Mutational analysis of an antibody Fv directed at the monooxygenase HmoA

The target was HmoA, a heme-degrading monooxygenase from Pseudonocardiaceae. The site addressed by the binder, an antibody Fv, spanned helices, strands and a loop near the end of the target sequence. All structures and binding effects described here were predicted by computation, and none was measured in the laboratory.

Target sequence: MDQNAGQDDGVTFINIFEIAREDVETFKVGWQQLAAIMAAAAGFRGAQLHEAVNDEARFQLVNIARWDSEQAWRDASTNPAMREAATRFGSDPSAPRPAQFPGLYRPTVAFTPES

Starting Fv: VH: QVQLVQSGAEVKKPGASVKVSCKASGYSFTLYRIHWVRQAPGQGLEWVGWIDPYMGKTFYAQKFRGRVTMTRDTSISTAYMELSRLRSDDTAVYYCARFDFMFGSENFDYWGRGTLVTVSS VL: QAVLTQPPSVSGAPGQRVTISCTGSSSKIGGGYFVHWYQQLPGTAPKLLIYGNKQRPSGVPDRFSGSKSGTSASLAITGLQAEDEADYYCQSSDPSSFAAVFGGGTQLTVL

A model of the two together, with the target as the first chain:
């Protein structure tokens, strides 16, 4: 039976950024400010922004976040405080605005180390 | 690969209703609002409203409240706009467009080709 | 409600630079919100040309550029080509309703 697998696994939000290497550090500062608002939201389970290990990757930043449900993510992302903060971040003329490729995913096939 | 495919042209008489469809593909339909924008012949772009496909929440421009209804069917990734009590000045091309909201972008990154609705006696 | 004002028309010869202005009627629109630009070729849907004041989507040539200062935004086209002849619209969104506000549009003629 599949009732106990994945039922309360929540969703994974992944946002992939195409951003110039020289803009990565500035973007990370702004991202942390927005993430703090998201971290207070109901249903948030955690987020980690991943940086490419060198400049070869087309996508230099990837955010991976865990949420209780799609509704929890949507409520948080449309929250007035989040929208206001995102707008302020985007209003800074020096702030980078990378192309973004967001998606919501469910865990599916997993493979863990054997002993 | 994102596509918004709209239904074909419609000819209607004053007082009738029209329902235009917008089928989305190539992305997660429920992640993005769909906005409807119309353009009368020789005129500029006029915003009609939006639908959030996740739970069907809508918001309409004041001019269209009471005459427009936006719906969606998530099983076929399709948004709809219905305009009732049509008048000759509702003659326009009606576009659907995907609304990008990440990091306060709030722009329209993909558009349907438009549906011409002609209202004539 | 905020109004975005564009000149109704602009023109230029091939190879020239033209600019198209977009001015907000409210300091909040011009002071805090993104301005986006769309190109509409005759008989076609609008296409996103510039977003977030100055960012180009993939596939948009670098001779198109955007800027914003105060309550005014500008689209600049350098190296003007016949294929640039189109209508251009600026857009911003109302933060309280998510409503879009479009400029009246600017018809660009290449002489």
């Amino acid at each position: 039976m599949d009732q106990n697998a994945g039922q309360d696994d929540g969703v994974t939000f992944i946002n992939i950024f195409e951003i110039a290497r020289e803009d990565v550090e500035t973007f990370k500062v702004g991202w942390q400010q927005l993430a703090a608002i998201m971290a207070a939201a109901a249903g948030f389970r955690g987020a980690q922004l991943h940086e490419a290990v060198n400049d070869e990757a087309r996508f230099q930043l990837v955010n991976i976040a865990r949420w209780d449900s799609e509704q929890a993510w949507r409520d948080a992302s449309t929250n007035p405080a989040m929208r206001e903060a995102a707008t302020r971040f985007g209003s800074d003329p020096s702030a980078p605005r990378p192309a973004q490729f967001p998606g919501l995913y469910r865990p599916t096939v997993a493979f863990t180390p054997e002993s | 690969q994102v596509q918004l495919v709209q239904s074909g042209a419609e000819v209607k008489k004053p007082g009738a209703s029209v329902k235009v469809s917008c089928k989305a593909s190539g992305y997660s339909f429920t992640l993005y609002r769909i906005h409807w924008v119309r353009q009368a012949p020789g005129q500029g772009l006029e915003w009609v409203g939006w639908i959030d496909p996740y739970m069907g929440k809508t918001f309409y421009a004041q001019k269209f409240r009471g005459r427009v209804t936006m719906t969606r069917d998530t099983s076929i990734s399709t948004a709809y706009m219905e305009l009732s009590r049509l008048r000759s000045d509702d003659t326009a091309v009606y576009y659907c467009a995907r609304f990008d909201f990440m990091f306060g972008s709030e722009n329209f990154d993909y558009w349907g080709r438009g549906t011409l609705v002609t209202v004539s006696s | 409600q905020a109004v975005l004002t564009q000149p109704p028309s602009v023109s230029g010869a091939p190879g020239q630079r033209v600019t198209i202005s977009c001015t907000g009627s409210s300091s909040k629109i011009g002071g805090g919100y993104f301005v986006h630009w769309y190109q509409q070729l005759p008989g076609t849907a609008p296409k996103l040309l510039i977003y977030g004041n100055k960012q180009r989507p993939s596939g948009v040539p670098d001779r198109f550029s955007g800027s914003k200062s105060g309550t005014s935004a500008s689209l600049a086209i350098t190296g003007l080509q016949a294929e640039d002849e189109a209508d251009y619209y600026c857009q911003s969104s109302d933060p309280s309703s998510f409503a879009a506000v479009f400029g009246g549009g600017t018809q660009l003629t290449v002489l």

Binder residues carry the prefix H: or L: for the heavy or light chain, and target residues carry none. Numbering runs sequentially along each chain and follows no antibody scheme. Each mutant was made from, and compared with, the best design up to that point, termed the template.

In the starting model, H:F103 of CDR-H3 lay against F17, F27, L34, F89 and Q100, while H:M102 met W73, Q100 and P102. H:L31 and H:Y54 covered neighbouring surface, and salt bridges joined H:D52 to R74 and H:E106 to R83. The light chain touched the stretch from R83 to R97.

1. Following H:F101L+H:F103S, the Fv was predicted to bind far more weakly. In the template, H:F101 had only grazed W73 and S77, whereas H:F103 occupied a largely aromatic, hydrophobic patch. The mutant could not be placed reliably on the target. Exchanging that ring for a small polar serine was a plausible cause, although the two CDR-H3 mutations were not separated. The starting design remained the template.

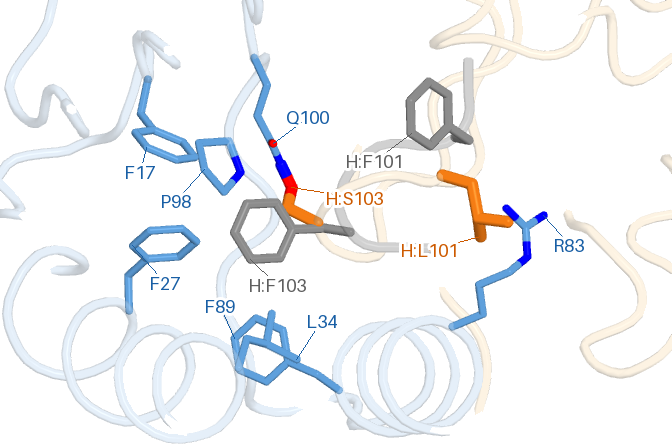
H:F101L+H:F103S near F17, F27, L34, F89 and Q100, with old side chains in gray, new ones in orange and target residues in blue. Each close-up shows one of several predicted models, with close polar atoms joined by dashes; a bond that most other predictions lack is treated as absent in the text.

2. The H:T30Q+L:P95Q mutant was predicted to associate far less readily than the template. H:T30 in CDR-H1 and L:P95 in CDR-L3 had made backbone hydrogen bonds to R74 and R83, respectively, and no dependable pose emerged after their replacement. Threonine and especially proline restrict backbone geometry, so the glutamines may have loosened either loop. Neither mutation was kept.

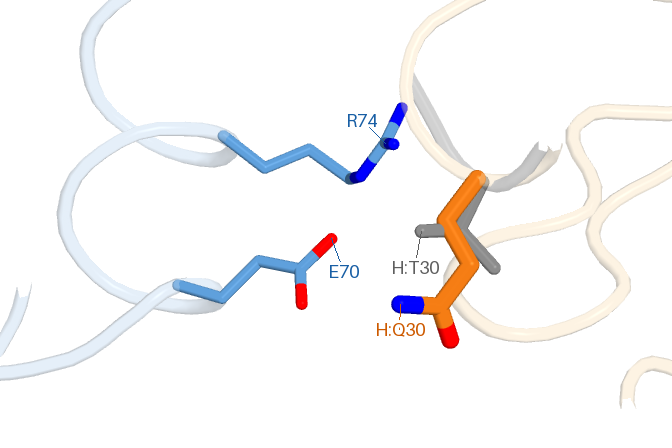
H:T30Q overlaid on the template's pose, beside E70 and R74.

3. When introduced into the template, H:M102Q+H:S105A greatly improved predicted binding. H:Q102 retained the methionine's contact with P102 but gave up W73 and Q100, while H:A105 brushed Q100 where serine had made no lasting contact. Elsewhere in CDR-H3, H:F101 gained packing against S77 and T78, and H:F103 exchanged its packing on F27 and Q100 for R83. The benefit may have come from this resettling of the loop toward the helical surface, but could not be assigned to either mutation alone. This mutant became the template.

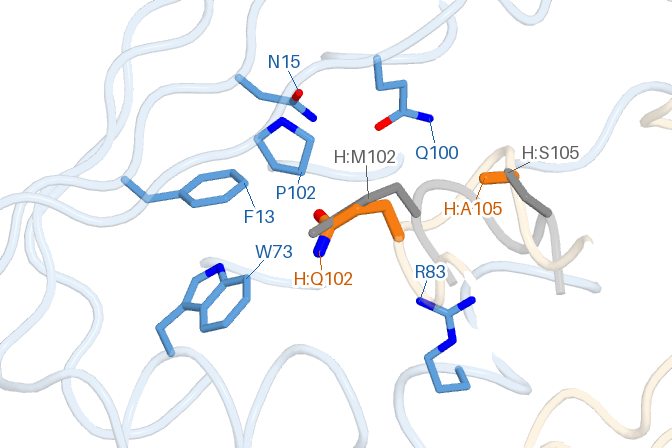
H:M102Q+H:S105A with F13, N15, W73, R83, Q100 and P102.

4. When L:G32K was put into the binder, computed affinity fell sharply. The CDR-L1 glycine had lain at the edge of contact with T87 and S91, and the lysine mutant had no well-defined binding mode. A long, charged side chain may have crowded this helix, or the loop may have needed the backbone freedom of glycine. The template was unchanged.

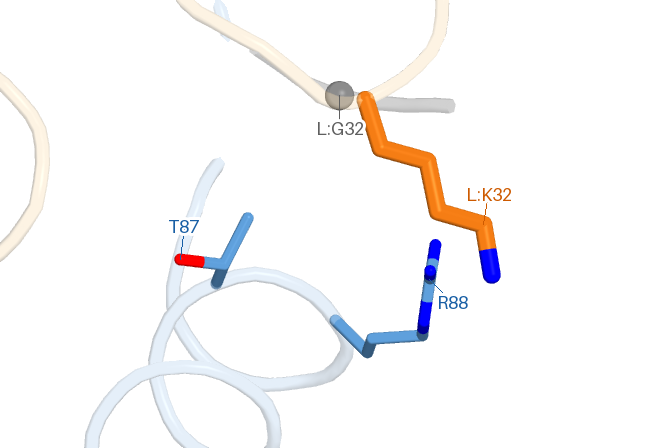
L:G32K overlaid on the template's pose, near T87 and R88.

5. For H:L31D+L:S96R, the predicted change in binding was a large decrease. H:L31 in CDR-H1 had rested on W73, G103 and L104, and L:S96 in CDR-L3 on P80. The mutant's position was too uncertain for new contacts to be assigned. Burying an aspartate against nonpolar surface is usually costly, which made H:L31D the likelier cause, though it was not tested alone. The pair was set aside.

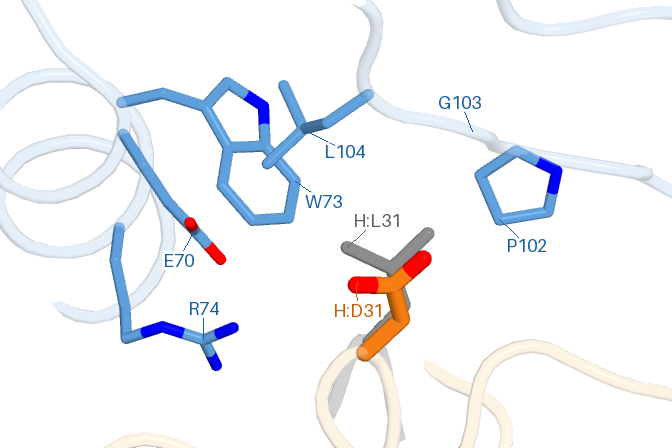
H:L31D overlaid on the template's pose, among W73, P102, G103 and L104.

6. As a variant of the template, H:Q102F was predicted to be a far weaker binder. Phenylalanine reached F13 and W73 as well as the P102 contacted by glutamine. H:F103 also gained packing on F17 and Q100, and L:F34 on G90. However, H:F101 lost W73 and S77, and H:F103 lost R83. The new ring appeared to compete with H:F101 for W73 and draw the loop off the helical surface, suggesting that added hydrophobic contact can cost more than it supplies. Glutamine was retained.

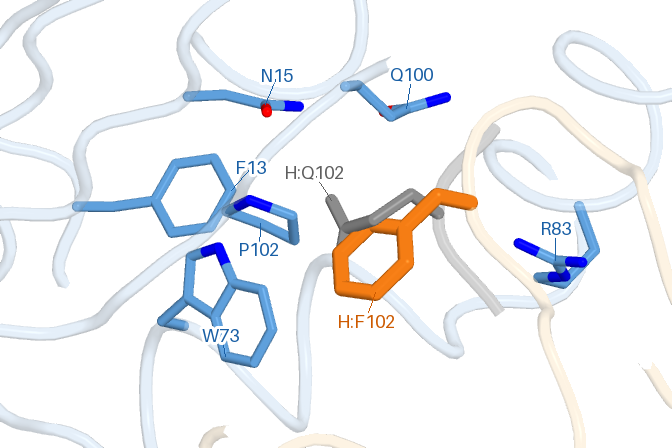
H:Q102F with F13, W73, R83, Q100 and P102.

7. Following H:F103N+L:Q55W, the Fv was expected to bind far more weakly. H:F103 had packed against L34, R83, A86 and T87 and made a backbone hydrogen bond to Q100, while L:Q55 in CDR-L2 lay against R97. No reliable complex was obtained for the mutant. Asparagine probably could not replace the ring's nonpolar surface, though the bulky tryptophan may also have interfered. Both mutations were discarded.

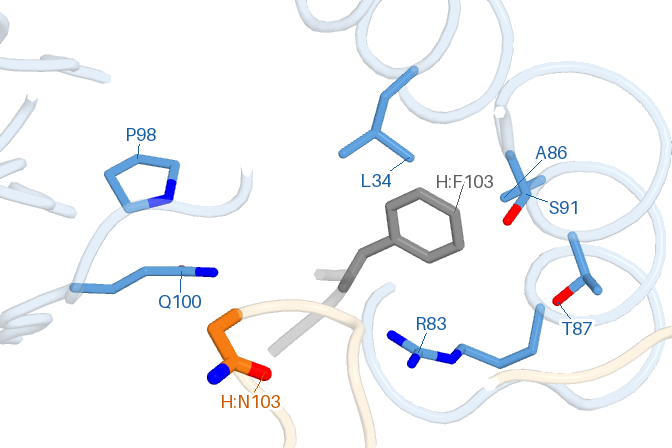
H:F103N overlaid on the template's pose, among L34, R83, A86, T87 and Q100.

8. The H:F101Y+L:F98N mutant was modelled as associating far less readily than the template. H:F101 had contacted W73, S77 and T78, with a backbone hydrogen bond to R83, but tyrosine merely skimmed T78. In CDR-L3, L:N98 made a hydrogen bond to R83 in place of the ring's packing on T78 and R83. The pose shifted, and H:F103 moved onto F17, F27 and Q100, losing R83, A86 and its backbone bond to Q100. Either the added hydroxyl or the missing light-chain ring could have unseated the binder. The template stood.

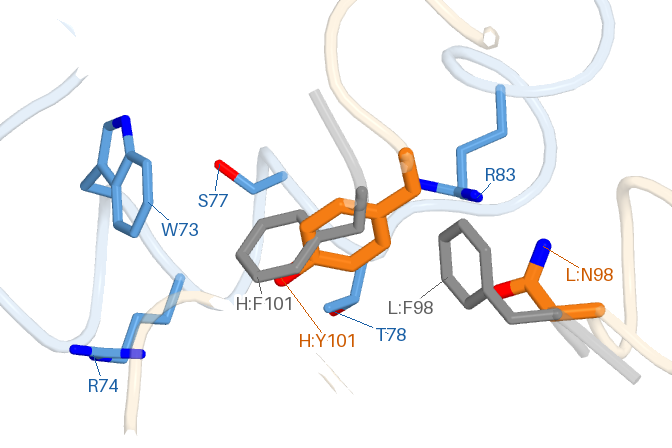
H:F101Y+L:F98N with W73, R74, S77, T78 and R83.

9. When introduced into the template, H:Y54E severely impaired predicted binding. The CDR-H2 tyrosine had lain across E70 and R74, and the glutamate mutant adopted no trustworthy pose. Although glutamate could in principle pair with R74, it removed a broad packing surface and probably brought like charge close to E70. Tyrosine was retained.

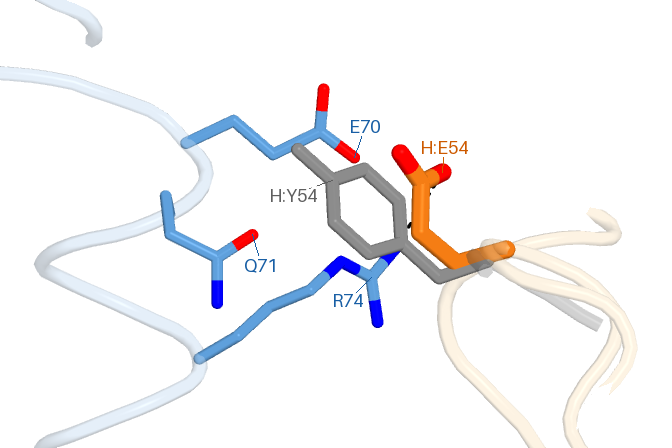
H:Y54E beside E70, Q71 and R74.

10. With H:F103D+H:G104H in the binder, computed affinity fell steeply. H:G104 had only lightly touched R97 and Q100, next to the extensive contacts of H:F103, and the mutant could not be positioned with confidence. A carboxylate seemed ill suited to the nonpolar surface of L34 and A86. This agreed with the serine and asparagine mutants at H:103, although each had carried a second mutation. Neither change was carried forward.

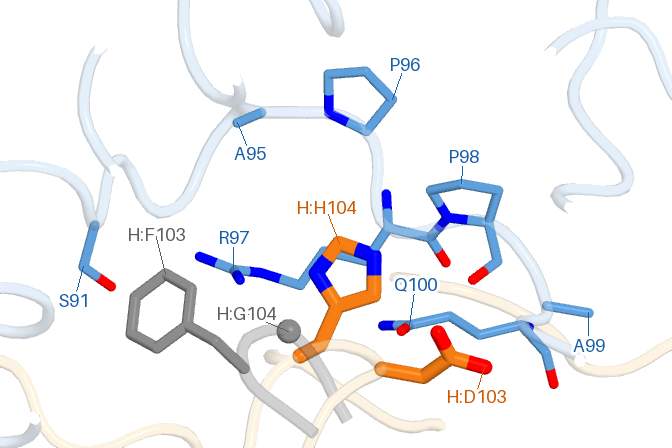
H:F103D+H:G104H overlaid on the template's pose, near S91, R97, P98 and Q100.

11. The predicted effect of H:A105V on binding was a large decrease. Alanine had made only marginal contact with Q100, yet valine left the complex without a settled arrangement. That contact alone did not explain the result. The branched side chain may have disturbed a CDR-H3 conformation accessible to the smaller alanine and serine. Alanine stayed in the template.

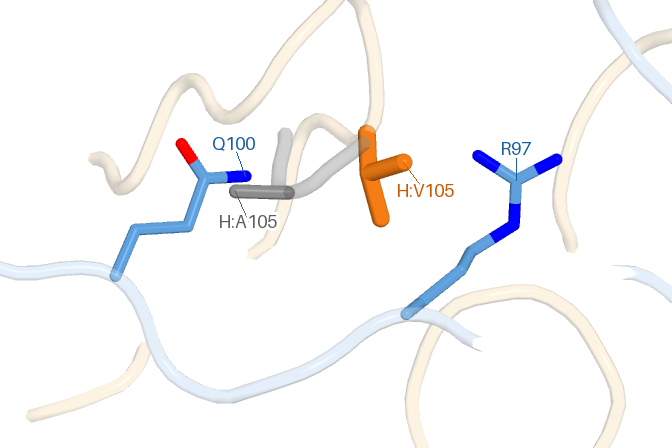
H:A105V overlaid on the template's pose, beside R97 and Q100.

12. As a variant of the template, H:G104E was computed to be a far weaker binder. The glycine's proximity to R97 and Q100 might have suggested room for a salt bridge to the arginine, but no credible pose resulted. Glutamate may have been partly buried without a well-placed partner, or may have altered the loop's shape. The mutation was dropped.

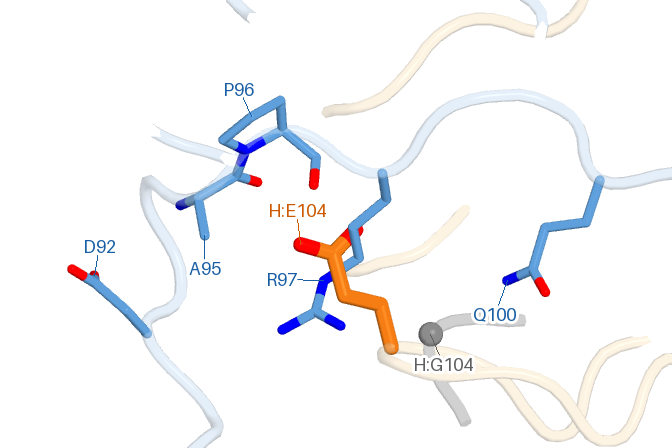
H:G104E overlaid on the template's pose, near D92, A95, P96, R97 and Q100.

13. Following H:G104E+L:Q55E, the Fv was predicted to bind far more weakly. Both original residues had bordered R97, with L:Q55 packed against it, and the mutant's placement was uncertain. Since H:G104E alone had sufficed for a large loss, little could be inferred about L:Q55E except that a second acid near the arginine provided no rescue. The template was kept.

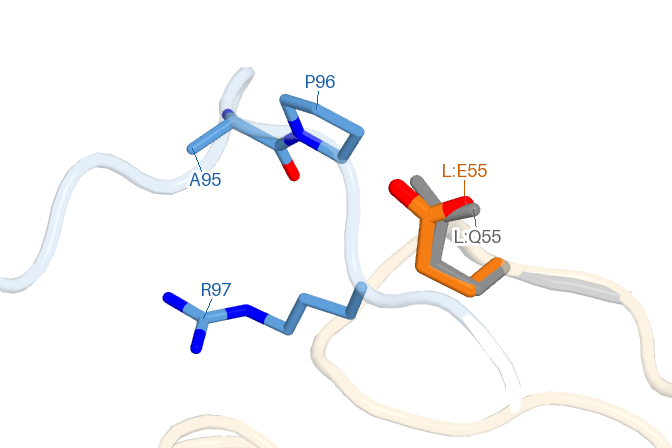
L:Q55E overlaid on the template's pose, beside A95, P96 and R97.

14. The H:R33Y mutant was predicted to associate more readily than the template. Both arginine and tyrosine at this CDR-H1 position made only glancing contact with T78, and the neighbouring H:Y32 lost its packing on P102, so the contacts did not account for the gain. One possibility was that removing a positive charge eased the approach to a surface bearing R74 and R83. This mutant became the template.

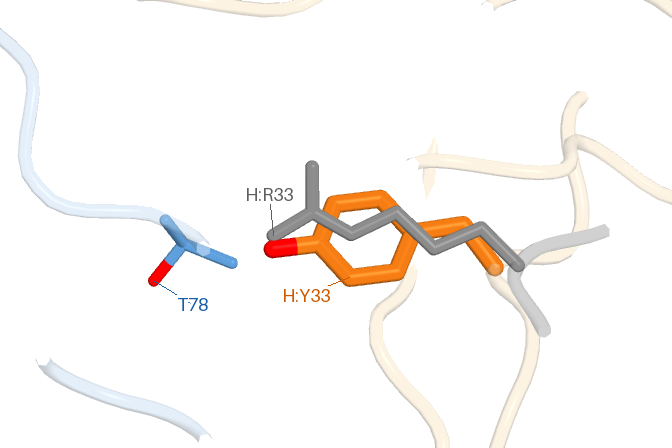
H:R33Y beside T78.

15. When introduced into the template, H:G104Y+L:S96R improved predicted binding. Where glycine had scarcely reached R97 and Q100, H:Y104 packed against A86, G90 and R97 and hydrogen-bonded to the backbone of A86. L:R96 kept the serine's contact with P80 and added packing and a salt bridge with E84. H:L31 also gained contact with L104 and H:F103 with S77, while H:Q102 acquired a backbone hydrogen bond to R83 and L:P95 lost its own. Both mutations made plausible contributions, which were not separated. The result argued against bulk alone as the difficulty with glutamate or histidine at H:104, and strengthened the suspicion of H:L31D in mutant 5, although the template had since changed. Both mutations were carried forward.

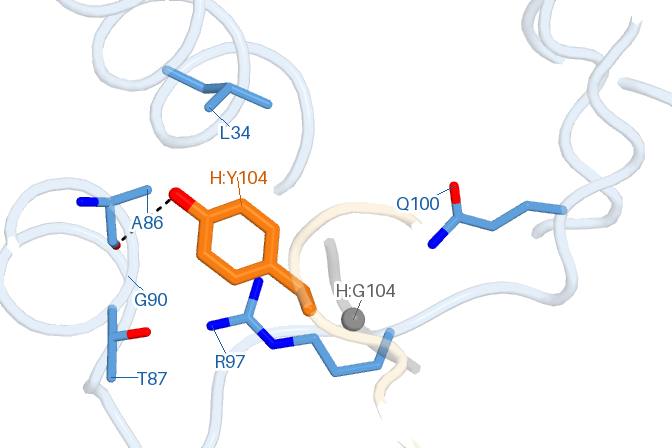
H:G104Y with L34, A86, T87, G90, R97 and Q100.

16. When H:F101M was put into the binder, predicted affinity held at about the same level. Methionine preserved the packing on W73 and the backbone hydrogen bond to R83 but lost T78. A flexible hydrophobic side chain thus appeared able to stand in for the ring at this CDR-H3 position. With no clear gain, the template kept phenylalanine.

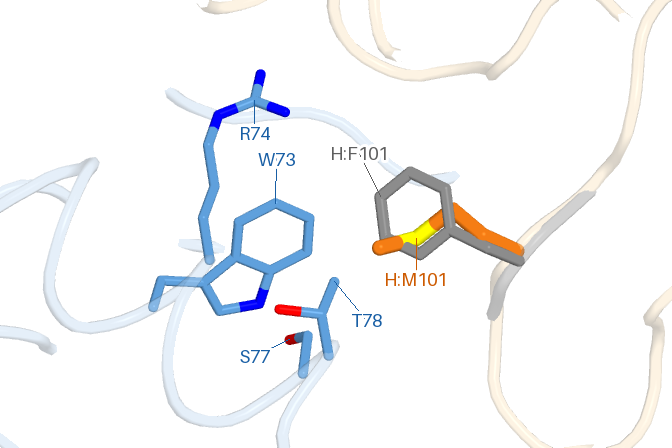
H:F101M with W73, R74, S77 and T78.

The best design overall was mutant 15, which differed from the start by H:R33Y+H:M102Q+H:G104Y+H:S105A+L:S96R. It was predicted to bind far better than the starting Fv, and its interface was modelled with confidence.

Final Fv: VH: QVQLVQSGAEVKKPGASVKVSCKASGYSFTLYYIHWVRQAPGQGLEWVGWIDPYMGKTFYAQKFRGRVTMTRDTSISTAYMELSRLRSDDTAVYYCARFDFQFYAENFDYWGRGTLVTVSS VL: QAVLTQPPSVSGAPGQRVTISCTGSSSKIGGGYFVHWYQQLPGTAPKLLIYGNKQRPSGVPDRFSGSKSGTSASLAITGLQAEDEADYYCQSSDPRSFAAVFGGGTQLTVL

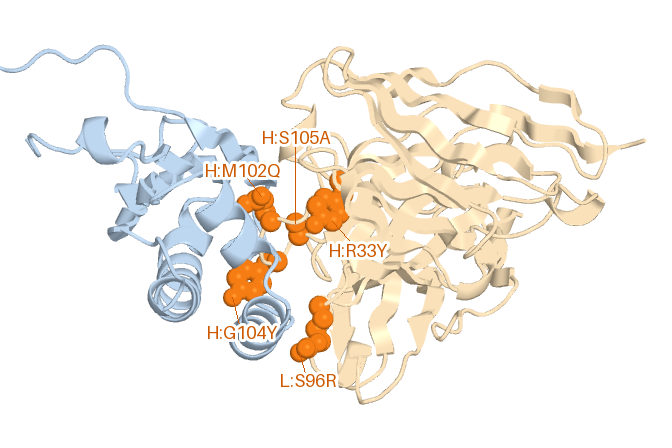
The whole final complex, with the target in pale blue, the binder in pale orange and side chains that differ from the start as orange spheres.

Taken together, the predictions favoured an interface centred on CDR-H3. They preferred phenylalanine or methionine at H:101 against W73, glutamine over phenylalanine at H:102, and a small residue at H:105. The best design placed phenylalanine at H:103 against L34, M38, S77, R83 and A86, and tyrosine at H:104 between A86, G90 and R97. Around this core, the favoured residues were a nonpolar H:L31 on W73 and L104, an aromatic H:Y54 across E70 and R74, and tyrosine over arginine at H:33. R83 served as a hub, engaged by the CDR-H3 backbone, H:E106 and L:F98, while L:R96 paired with the adjacent E84. The preferences at H:31, H:103, L:96 and L:98, and for tyrosine at H:104, rested on paired mutations and were correspondingly less certain.

The clearest changes to avoid, according to the predictions, were glutamate at H:54 or H:104, phenylalanine at H:102, valine at H:105 and lysine at L:32. Mutants with polar replacements of H:F103 or H:L31 also fared poorly. Although the site was rich in arginine, every mutant that added an acid was predicted to bind far more weakly, and the models instead favoured aromatic side chains packed against those arginines.